# Mutating a minibinder against a bacterial MEKHLA domain

The target is a bacterial MEKHLA domain-containing protein.

Target sequence: MNLASFPWLEAEIIRHSLRLIKSYQHWTGKPLTGDAPSPAEIAHDLFHASFVLLSHGTETDPVLNYGNQPALDLWETTWPELTAMPSRLTAEPHERQSRTQLLHQAAQQHYIQNYQGIRISTTGRRFRISNAEIWDIWDEQEQKCGQAAKFSHWEWL

Starting minibinder sequence: MRSFRYIDFKITDKELKRLEKISKKFAKLFEKAKESGDGEAYDKAFEEYLREMEEAFEEMLEEREKQ

Folding the sequences together gives this model.
């Protein structure tokens, strides 16, 4: 059951939050979030962070499985809608081929930075993201379970 | 404090089910506070939530140390 108003409360989202921060620190050597007393507070803090954070799974046409509050605000959507959406729909049709090629590059390198692209919100508003980072997410058995993207800068077009 | 300490906490499926009970309890409290606009009730529930979660993680760590 999704806790639509408070996604950060879900046990699976707490576990996913740890996967996100562990994988980010693994690939980059940097912390994704500050200190917190427990995994539950880490999940809360990540959801309310100042940067946009998204992730999707490993299926052939990956569906988004996480978006923090800034991501929900930027894409003008809700948690239930976001987590039912194929990640390719965050980009205009014209941008999807370029996005696919870049995500394949990110998957081969496990981490890329300085990514720039054009995205579109669920209401049709276009925006340019810049200085985005993309990394592989590992599960508890160090198996890839998804891909994450983070950025702090965007501008409406 | 060392932020990577919690980064190594590998939550199992069994432990997830344990945490789900706490999550469902507090989701009801947060939703009621949101509906009533009662910020003090929300803050109190959040403090209690964090306390219960910290206790659960401490108990899970103790259980792992007994193995």
């Amino acid at each position: 059951m999704n806790l639509a108003s408070f996604p950060w409360l879900e046990a699976e989202i707490i576990r996913h939050s740890l996967r996100l921060i562990k994988s980010y620190q693994h690939w980059t050597g940097k912390p994704l979030t500050g200190d917190a007393p427990s995994p539950a507070e880490i999940a809360h803090d990540l959801f309310h962070a100042s940067f946009v954070l998204l992730s999707h799974g490993t299926e052939t046409d990956p569906v988004l499985n996480y978006g923090n509050q800034p991501a929900l605000d930027l894409w003008e959507t809700t948690w239930p809608e976001l987590t039912a959406m194929p990640s390719r729909l965050t980009a205009e049709p014209h941008e999807r081929q370029s996005r696919t090629q870049l995500l394949h590059q990110a998957a081969q390198q496990h981490y890329i930075q300085n990514y720039q692209g054009i995205r579109i919100s669920t209401t049709g508003r276009r925006f340019r993201i810049s200085n985005a980072e993309i990394w592989d997410i590992w599960d508890e058995q160090e198996q890839k379970c998804g891909q994450a993207a983070k950025f702090s800068h965007w501008e409406w077009l | 404090m060392r932020s990577f300490r919690y980064i190594d906490f590998k939550i199992t499926d069994k432990e997830l089910k344990r945490l789900e009970k706490i999550s469902k309890k507090f989701a009801k409290l947060f939703e009621k506070a949101k509906e009533s606009g009662d910020g003090e009730a929300y803050d109190k529930a959040f403090e209690e939530y964090l306390r219960e979660m910290e206790e659960a993680f401490e108990e899970m760590l103790e259980e792992r140390e007994k193995q």

Every structure and every effect on binding described here was computed, not measured in an experiment.

## Mutant 1

Lys10 to Phe and Tyr49 to Phe were applied to the starting design, the first baseline. Loop residue Lys10 had touched target Glu140, near the like-charged target Lys22, while Tyr49, in helix 3, lay against target Trp8, Leu9 and Ala40.

The mutant ranked about level, so the baseline stayed. Both phenylalanines kept the old packing partners, suggesting that the Tyr49 hydroxyl contributed little.

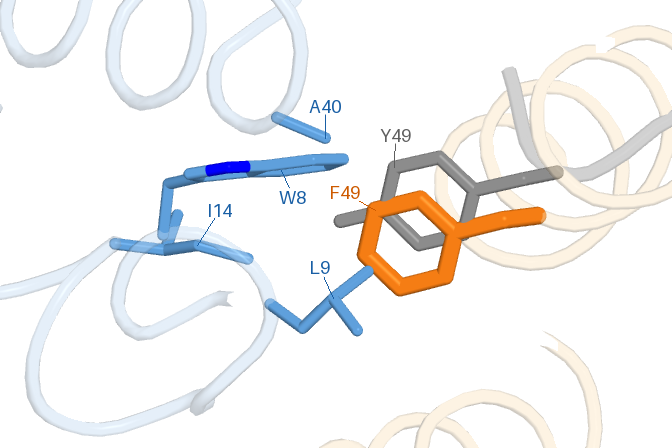
Tyr49 to Phe beside target Trp8, Leu9 and Ala40, with the old side chain gray, the new one orange and target residues blue. Only one of the repeated predictions is pictured each time, with dashes for its possible hydrogen bonds; some don't hold up in repeat predictions, and the text doesn't count them.

## Mutant 2

Ile7 to Leu came with Asp8 to Asn. In helix 1, Ile7 had packed against target Ile21, Lys22 and Gln25; Asp8 only grazed that lysine.

The pair was computed to be unfavorable and was dropped. Leu7 lost target Lys22, which Asn8 barely reached. Removing a negative charge near a lysine may also have cost some attraction.

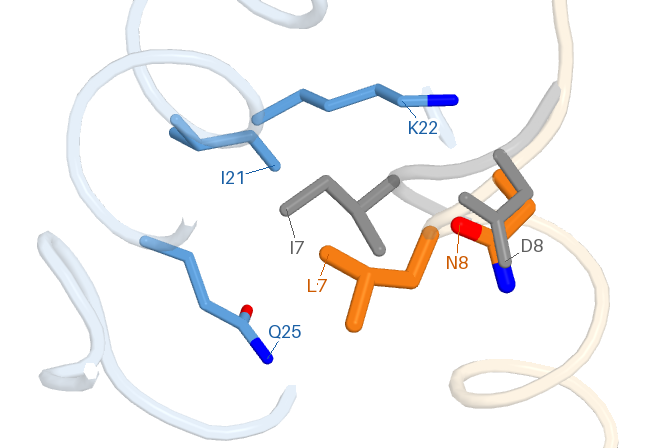
Ile7 to Leu and Asp8 to Asn near target Ile21, Lys22 and Gln25.

## Mutant 3

The mutations were Tyr6 to Arg, Phe9 to Trp, Glu31 to Asp and Glu54 to Gln. Tyr6 had hydrogen-bonded to the target's Pro37 backbone and covered Pro37, Ser38, Pro39 and Ile42. Phe9 brushed target Leu18, Glu31 brushed target Ser5 and Phe6, and Glu54 sat near the like-charged target Glu41.

This mutant ranked worse. Trp9 gained packing on target Leu18 and Pro39, but Arg6 found no steady partner and binder Ile7 lost its packing. A flexible, charged chain probably suited the prolines less than a flat ring.

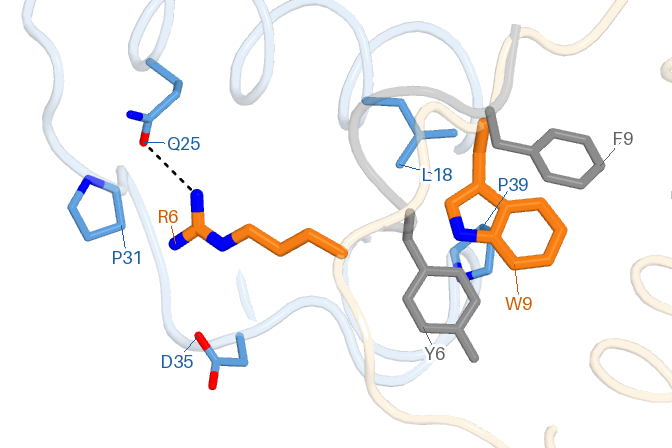
Tyr6 to Arg and Phe9 to Trp with target Leu18, Asp35 and Pro39, the old binder overlaid on the new pose.

## Mutant 4

Arg2 to Leu was paired with Phe57 to Met. Arg2 had no lasting target contact, whereas Phe57, in helix 3, rested on target Pro39.

The prediction put this mutant far behind. Leu2 settled on target Pro37, Ser38 and Pro39, while binder Tyr6 lost the first two and Met57 left Pro39. The leucine may have competed with the tyrosine for that surface.

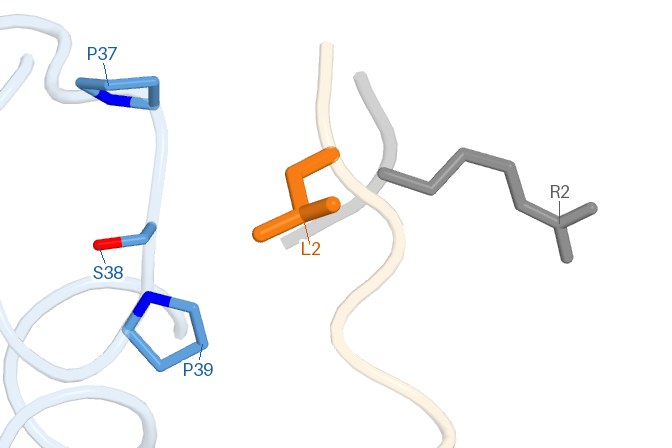
Arg2 to Leu at target Pro37, Ser38 and Pro39, the old binder overlaid on the new pose.

## Mutant 5

Here the mutations were Ile11 to Val and Tyr42 to Trp. Loop residue Ile11 had packed on target Arg15 and Leu18, its backbone hydrogen-bonding to the arginine. Tyr42, in helix 3, touched target Phe6.

They were predicted to be very damaging. The shorter Val11 held target Arg15 but missed Leu18. Trp42 additionally reached target Trp8, which binder Tyr49 lost, perhaps through crowding.

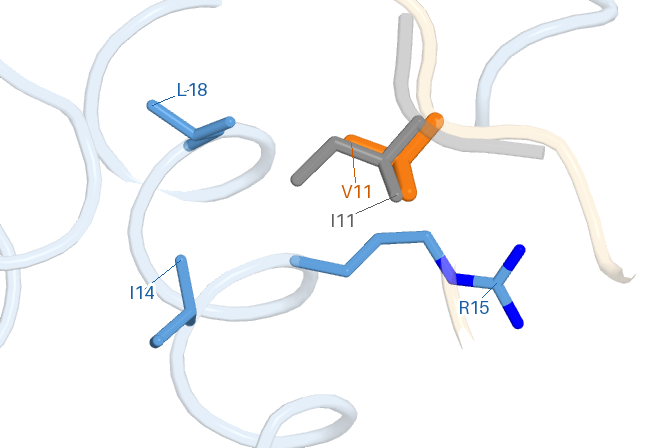
Ile11 to Val beside target Ile14, Arg15 and Leu18.

## Mutant 6

Ile11 to Ala shortened the side chain lying on target Arg15 and Leu18. It came with Glu20 to Ile, at a helix 2 position that skimmed target Ala11.

The mutant ranked much worse and could not be placed reliably on the target. Alanine would probably leave target Leu18 uncovered, though Ile20 may have contributed too.

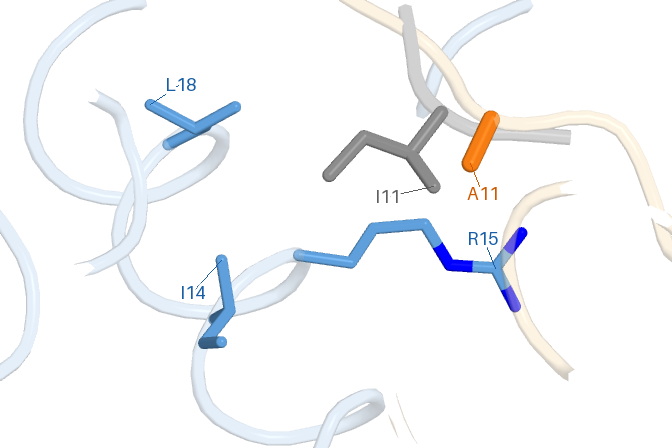
Ile11 to Ala near target Arg15 and Leu18, the mutant overlaid on the baseline's pose.

## Mutant 7

Ile7 to Leu was combined with Phe57 to Leu. The old residues had packed, respectively, on target Ile21, Lys22 and Gln25 and on target Pro39.

The combination was computed to be strongly unfavorable. Leu57 still met the proline, but Leu7 only skimmed its partners and binder Tyr49 lost target Trp8, hinting at a looser fit across the interface.

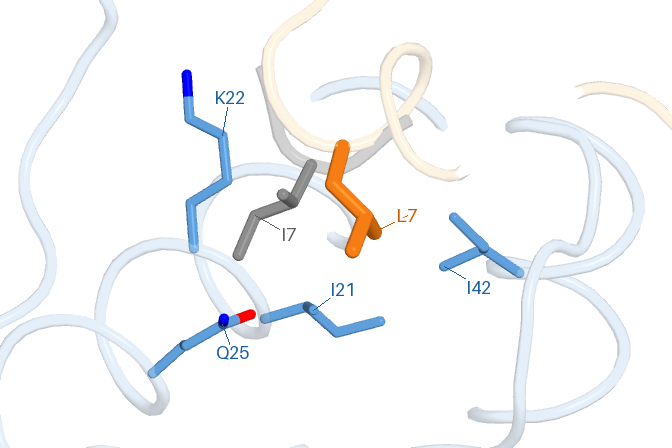
Ile7 to Leu near target Ile21, Lys22 and Gln25.

## Mutant 8

This mutant carried Tyr6 to Glu, Asp8 to Glu, Leu16 to Val and Leu19 to Arg. Tyr6 had covered the target's Pro37 to Pro39 stretch, and Leu16, in helix 2, lay on target Ala11, Glu12 and Arg15. Asp8 and Leu19 grazed target Lys22 and Ala11, respectively.

It came out far behind in the prediction, with no dependable binding pose. Losing a ring and shortening a leucine plausibly weakened separate patches at once.

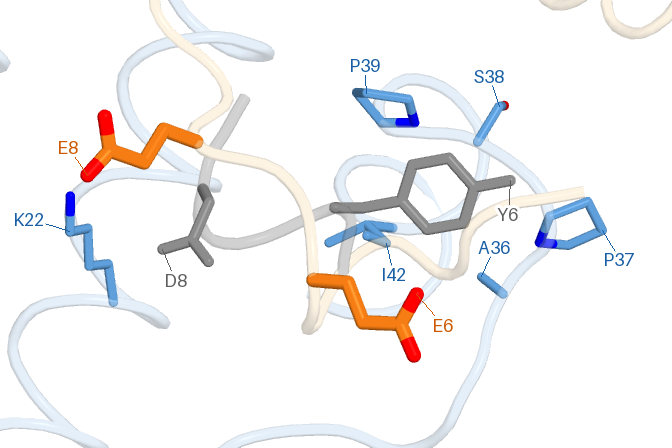
Tyr6 to Glu and Asp8 to Glu near target Lys22, Pro37 and Pro39, the mutant overlaid on the baseline's pose.

## Mutant 9

Arg2 to Lys and Phe4 to Val changed residues without steady target contacts. Alongside them, Leu16 to His altered the packing on target Ala11, Glu12 and Arg15, and Lys34 to Arg that on target Phe6.

The set ranked far worse, and the binder shifted. His16 and Arg34 barely reached the target, although binder Glu54 gained a hydrogen bond to target Ser38. A polar ring may fit position 16 less well than an aliphatic chain.

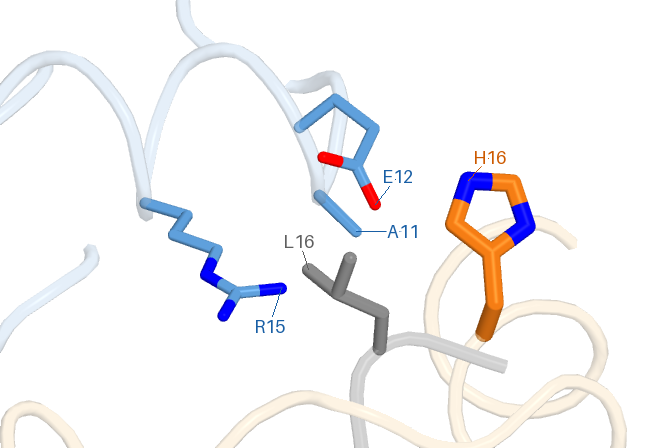
Leu16 to His beside target Ala11, Glu12 and Arg15.

## Mutant 10

Phe4 to His, Lys10 to His, Asp13 to Gln and Met53 to Ile came together. Phe4 had no steady partner, Lys10 touched target Glu140, Asp13 formed a salt bridge with target Arg15, and Met53 packed on target Ala40.

The predicted damage was large, and the pose moved. Neutral Gln13 lost the salt bridge, Ile53 scarcely reached the alanine, and His10 only brushed target Gln141. Any of these losses could have mattered.

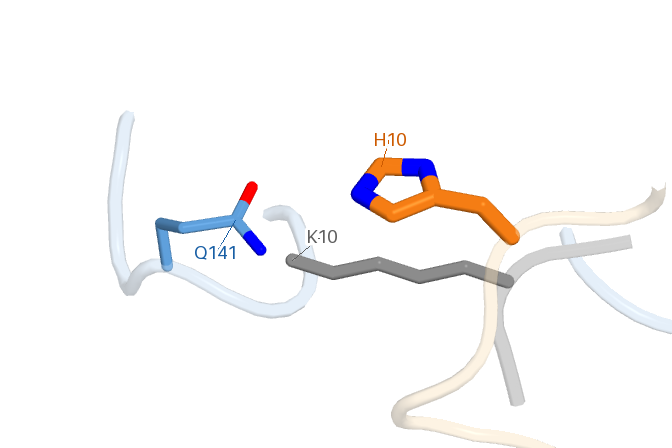
Lys10 to His near target Gln141, the old binder overlaid on the new pose.

## Mutant 11

The mutations were Tyr6 to Leu, Ile7 to Gln, Tyr42 to Leu and Glu54 to Met. Tyr6 had lain on target Pro37 to Pro39, Ile7 around target Lys22, Tyr42 on target Phe6, and Glu54 near target Glu41.

This mutant ranked well below the baseline. Leu42 kept its partner, but Gln7 and Met54 made only glancing contact, and Leu6 moved to target Ile21. Leucine cannot replace tyrosine's side-chain hydrogen bond, which may explain part of the loss.

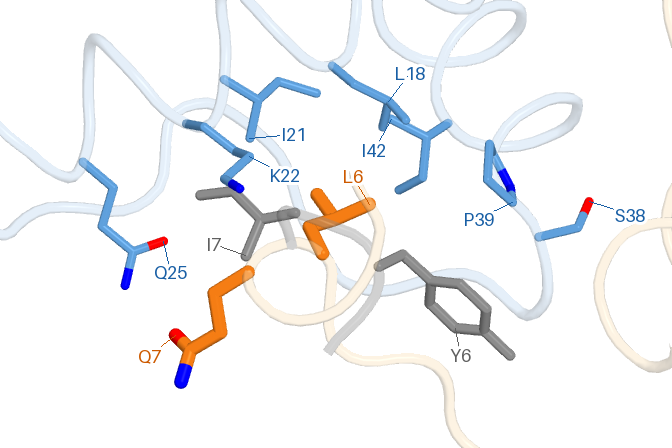
Tyr6 to Leu and Ile7 to Gln among target Ile21, Lys22, Gln25 and Pro39.

## Mutant 12

Ile7 to Glu accompanied Phe46 to Leu. Ile7 had packed on target Ile21, Lys22 and Gln25, and Phe46, in helix 3, on target Trp8 and His44.

The pair was computed to be favorable and became the new baseline. Leu46 kept both partners, while Glu7 barely touched target Lys22. Attraction to that lysine or an easier fit for leucine might have helped, but the contacts show no clear cause.

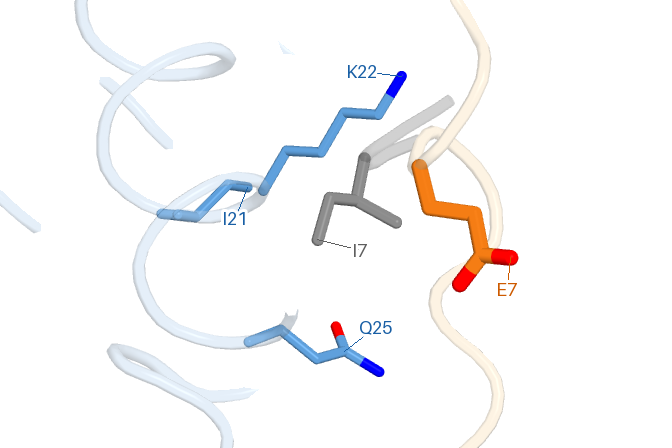
Ile7 to Glu near target Ile21, Lys22 and Gln25.

## Mutant 13

The new baseline received Glu7 to Asp, Phe9 to Gly, Tyr42 to Arg and Phe57 to Asn. Glu7 had grazed target Lys22, while the three rings packed on target Leu18, Phe6 and Pro39, respectively.

The mutant came out behind in the prediction. Asn57 hydrogen-bonded to the target's Pro37 backbone, but Gly9 and Arg42 lost their packing. The new bond apparently did not make up for the missing nonpolar surface.

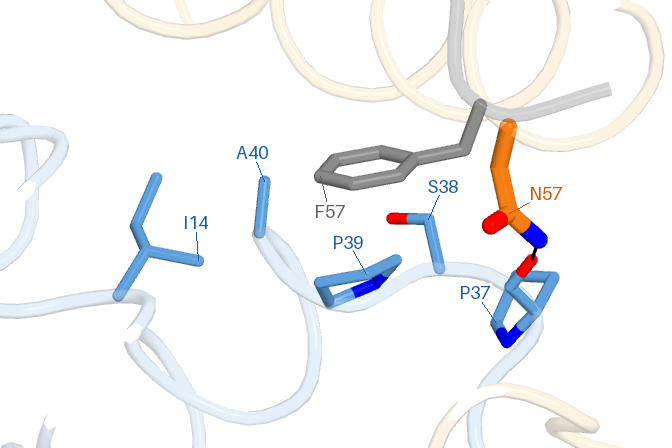
Phe57 to Asn beside target Pro37, Ser38 and Pro39.

## Mutant 14

Arg2 to Gln was joined by Phe30 to Asp. Arg2 had brushed target Asp35, and Phe30, in helix 2, nestled against target Phe6, Trp8 and Leu9.

These mutations were predicted to be severely damaging. The binder adopted a different pose, in which neither new residue held the target. Burying a carboxylate among hydrophobic side chains is costly, making Asp30 the likelier cause.

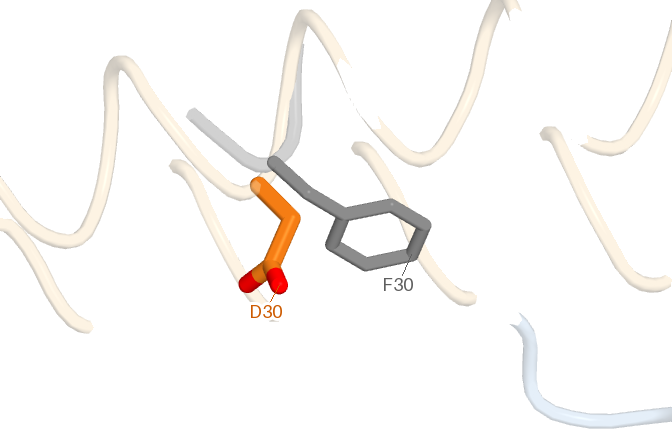
Phe30 to Asp, the old binder overlaid on the new pose, with no target residue close enough to draw.

## Mutant 15

This mutant combined Arg5 to Lys, Phe30 to Ala, Glu31 to Leu and Tyr49 to Phe. Phe30 and Tyr49 had shared target Trp8 and Leu9, with Phe30 also on target Phe6. Glu31 skimmed the target's N-terminal loop, and Arg5 had no steady contact.

It ranked far worse. Ala30 retained only target Phe6, and Phe49 lost target Trp8. Since Phe49 had been tolerated in mutant 1, the hollow left at position 30 seems the better explanation.

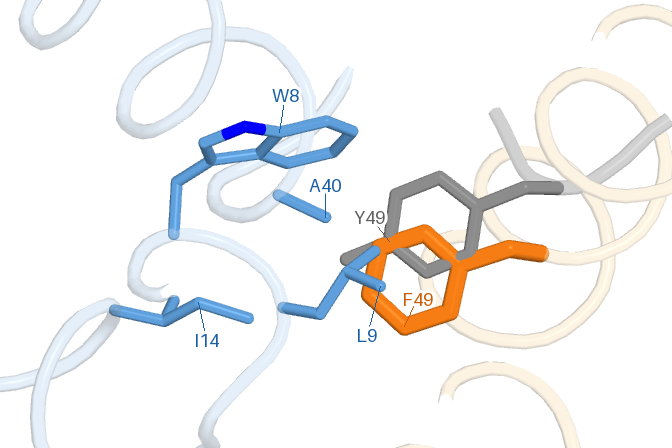
Tyr49 to Phe beside target Trp8, Leu9 and Ala40.

## Mutant 16

The mutations were Phe4 to Gln, Tyr6 to Trp, Tyr49 to Phe and Phe57 to Leu. In this baseline, Phe4 touched target Ile21, Tyr6 target Pro37 to Pro39, Tyr49 target Trp8, Leu9 and Ala40, and Phe57 target Pro39.

The set was computed to be unfavorable. Phe49 and Leu57 kept their partners, and Trp6 preserved the hydrogen bond to target Pro37 without packing on it. Gln4 lost contact, a possible contributor.

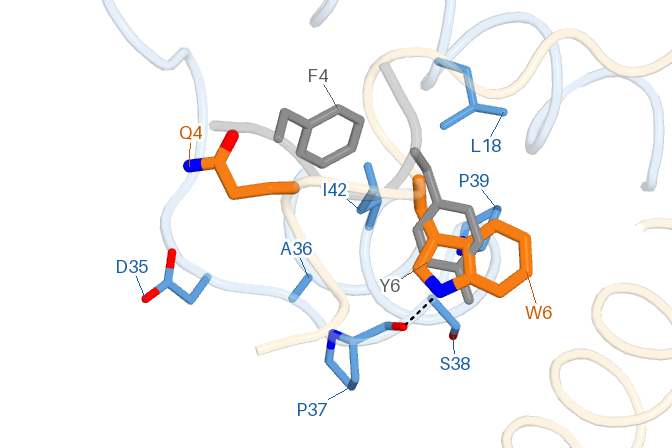
Tyr6 to Trp and Phe4 to Gln with target Leu18, Pro37, Ser38 and Pro39.

## Mutant 17

Ser3 to Thr, Tyr6 to Trp, Glu7 to Tyr and Leu50 to Phe were tried together. Ser3 had no steady partner, Tyr6 lay on target Pro37 to Pro39, Glu7 grazed target Lys22, and Leu50 touched target Glu41.

The mutant came out ahead in the prediction and replaced the baseline. Thr3 hydrogen-bonded to target Gln25, and Trp6 to the target backbone at Ala36 and Pro37. Tyr7 packed on target Lys22 and Gln25, while Phe50 extended to target His44. Broader coverage probably helped, though no one mutation can be credited.

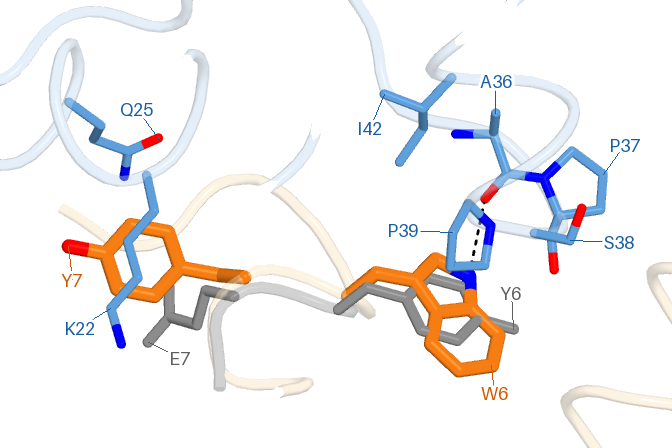
Tyr6 to Trp and Glu7 to Tyr among target Lys22, Gln25, Ala36 and Pro37.

## Mutant 18

Next came Met1 to Asn, Tyr7 to Leu, Leu16 to Met and Ala27 to Gly. The binder's Met1 had brushed target Gln25, Tyr7 packed on target Lys22 and Gln25, Leu16 on target Ala11, Glu12 and Arg15, and Ala27 on target Met1.

Predicted to be advantageous, these mutations were carried forward. Met16 kept the same partners, Leu7 moved onto target Ile21, and Gly27 made only slight contact. Asn1 and its neighbor Arg2 engaged target Asp35. This firmer N-terminal hold may have outweighed the hydrogen bonds lost from binder Trp6 to target Ala36 and from binder Ile11 to target Arg15.

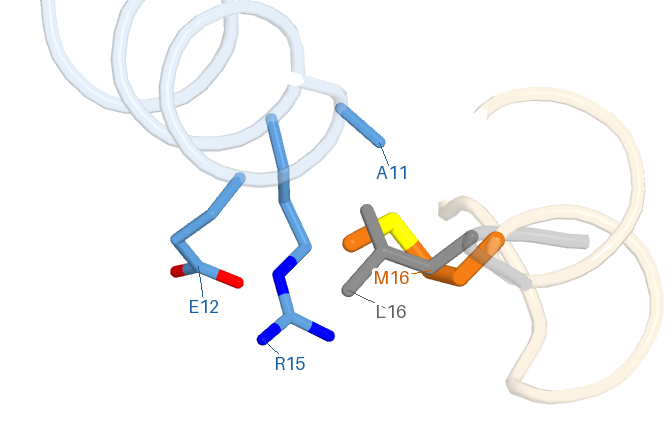
Leu16 to Met beside target Ala11, Glu12 and Arg15.

## Mutant 19

Asp8 to Asn, Ile11 to Met, Glu20 to Thr and Phe57 to Tyr were introduced. Asp8 by then formed a salt bridge with target Lys22. Ile11 packed on target Arg15 and Leu18, Glu20 grazed target Ala11, and Phe57 rested on target Pro39.

The mutant ranked worse and was discarded. Tyr57 stayed on the proline, but Asn8 offered the lysine only a neutral hydrogen bond, and Met11 missed target Leu18. Both changes plausibly counted against it.

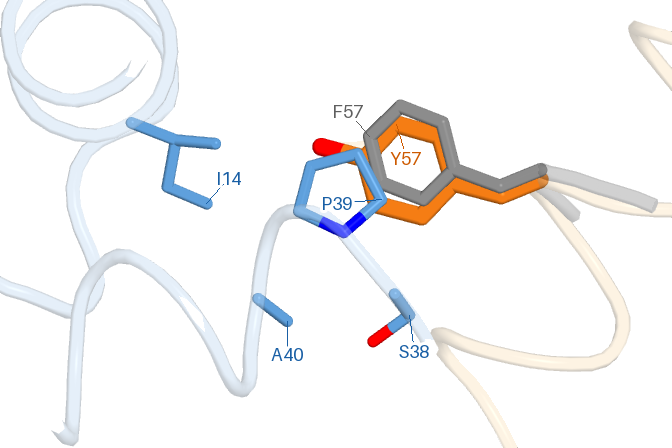
Phe57 to Tyr near target Ser38, Pro39 and Ala40.

## The final design

Mutant 18 was the best overall, ranking far better than the start, with a confidently predicted interface. It carried the new binder residues Asn1, Thr3, Trp6, Leu7, Met16, Gly27, Leu46 and Phe50.

Final sequence: NRTFRWLDFKITDKEMKRLEKISKKFGKLFEKAKESGDGEAYDKALEEYFREMEEAFEEMLEEREKQ

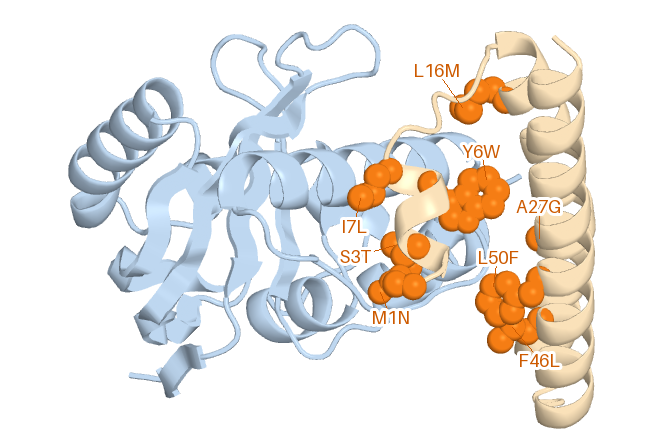
The final complex, with the target pale blue, the binder pale orange and side chains that differ from the start as orange spheres.

## What this target wants from a binder

No mutation was tested alone, so these preferences are inferences. The predictions favor covering the target's Phe6, Trp8 and Leu9 with rings, supplied by binder Phe30, Tyr42 and Tyr49, with Leu46 alongside and Phe50 reaching target Glu41 and His44. At the target's Pro37 to Pro39 stretch, they favor a hydrogen-bonding aromatic at binder position 6, Trp or Tyr, backed by Phe57.

Along the target helix from Ala11 to Leu18, they favor isoleucine at binder position 11 and Leu or Met at 16. Polar partners completed the modelled interface: binder Asp8 with target Lys22, binder Arg2 with target Asp35, and binder Thr3 with the target backbone at Gly34 and Ala36. Binder position 7 was permissive, holding acidic, aromatic and aliphatic residues in successive baselines.

The predictions argue against a small or charged residue at binder position 30, a nonaromatic one at 6, and replacements for Ile11 that lose target Leu18. Every mutant that changed binder Tyr42 or Phe57, or neutralized Asp8 or Asp13, also ranked worse.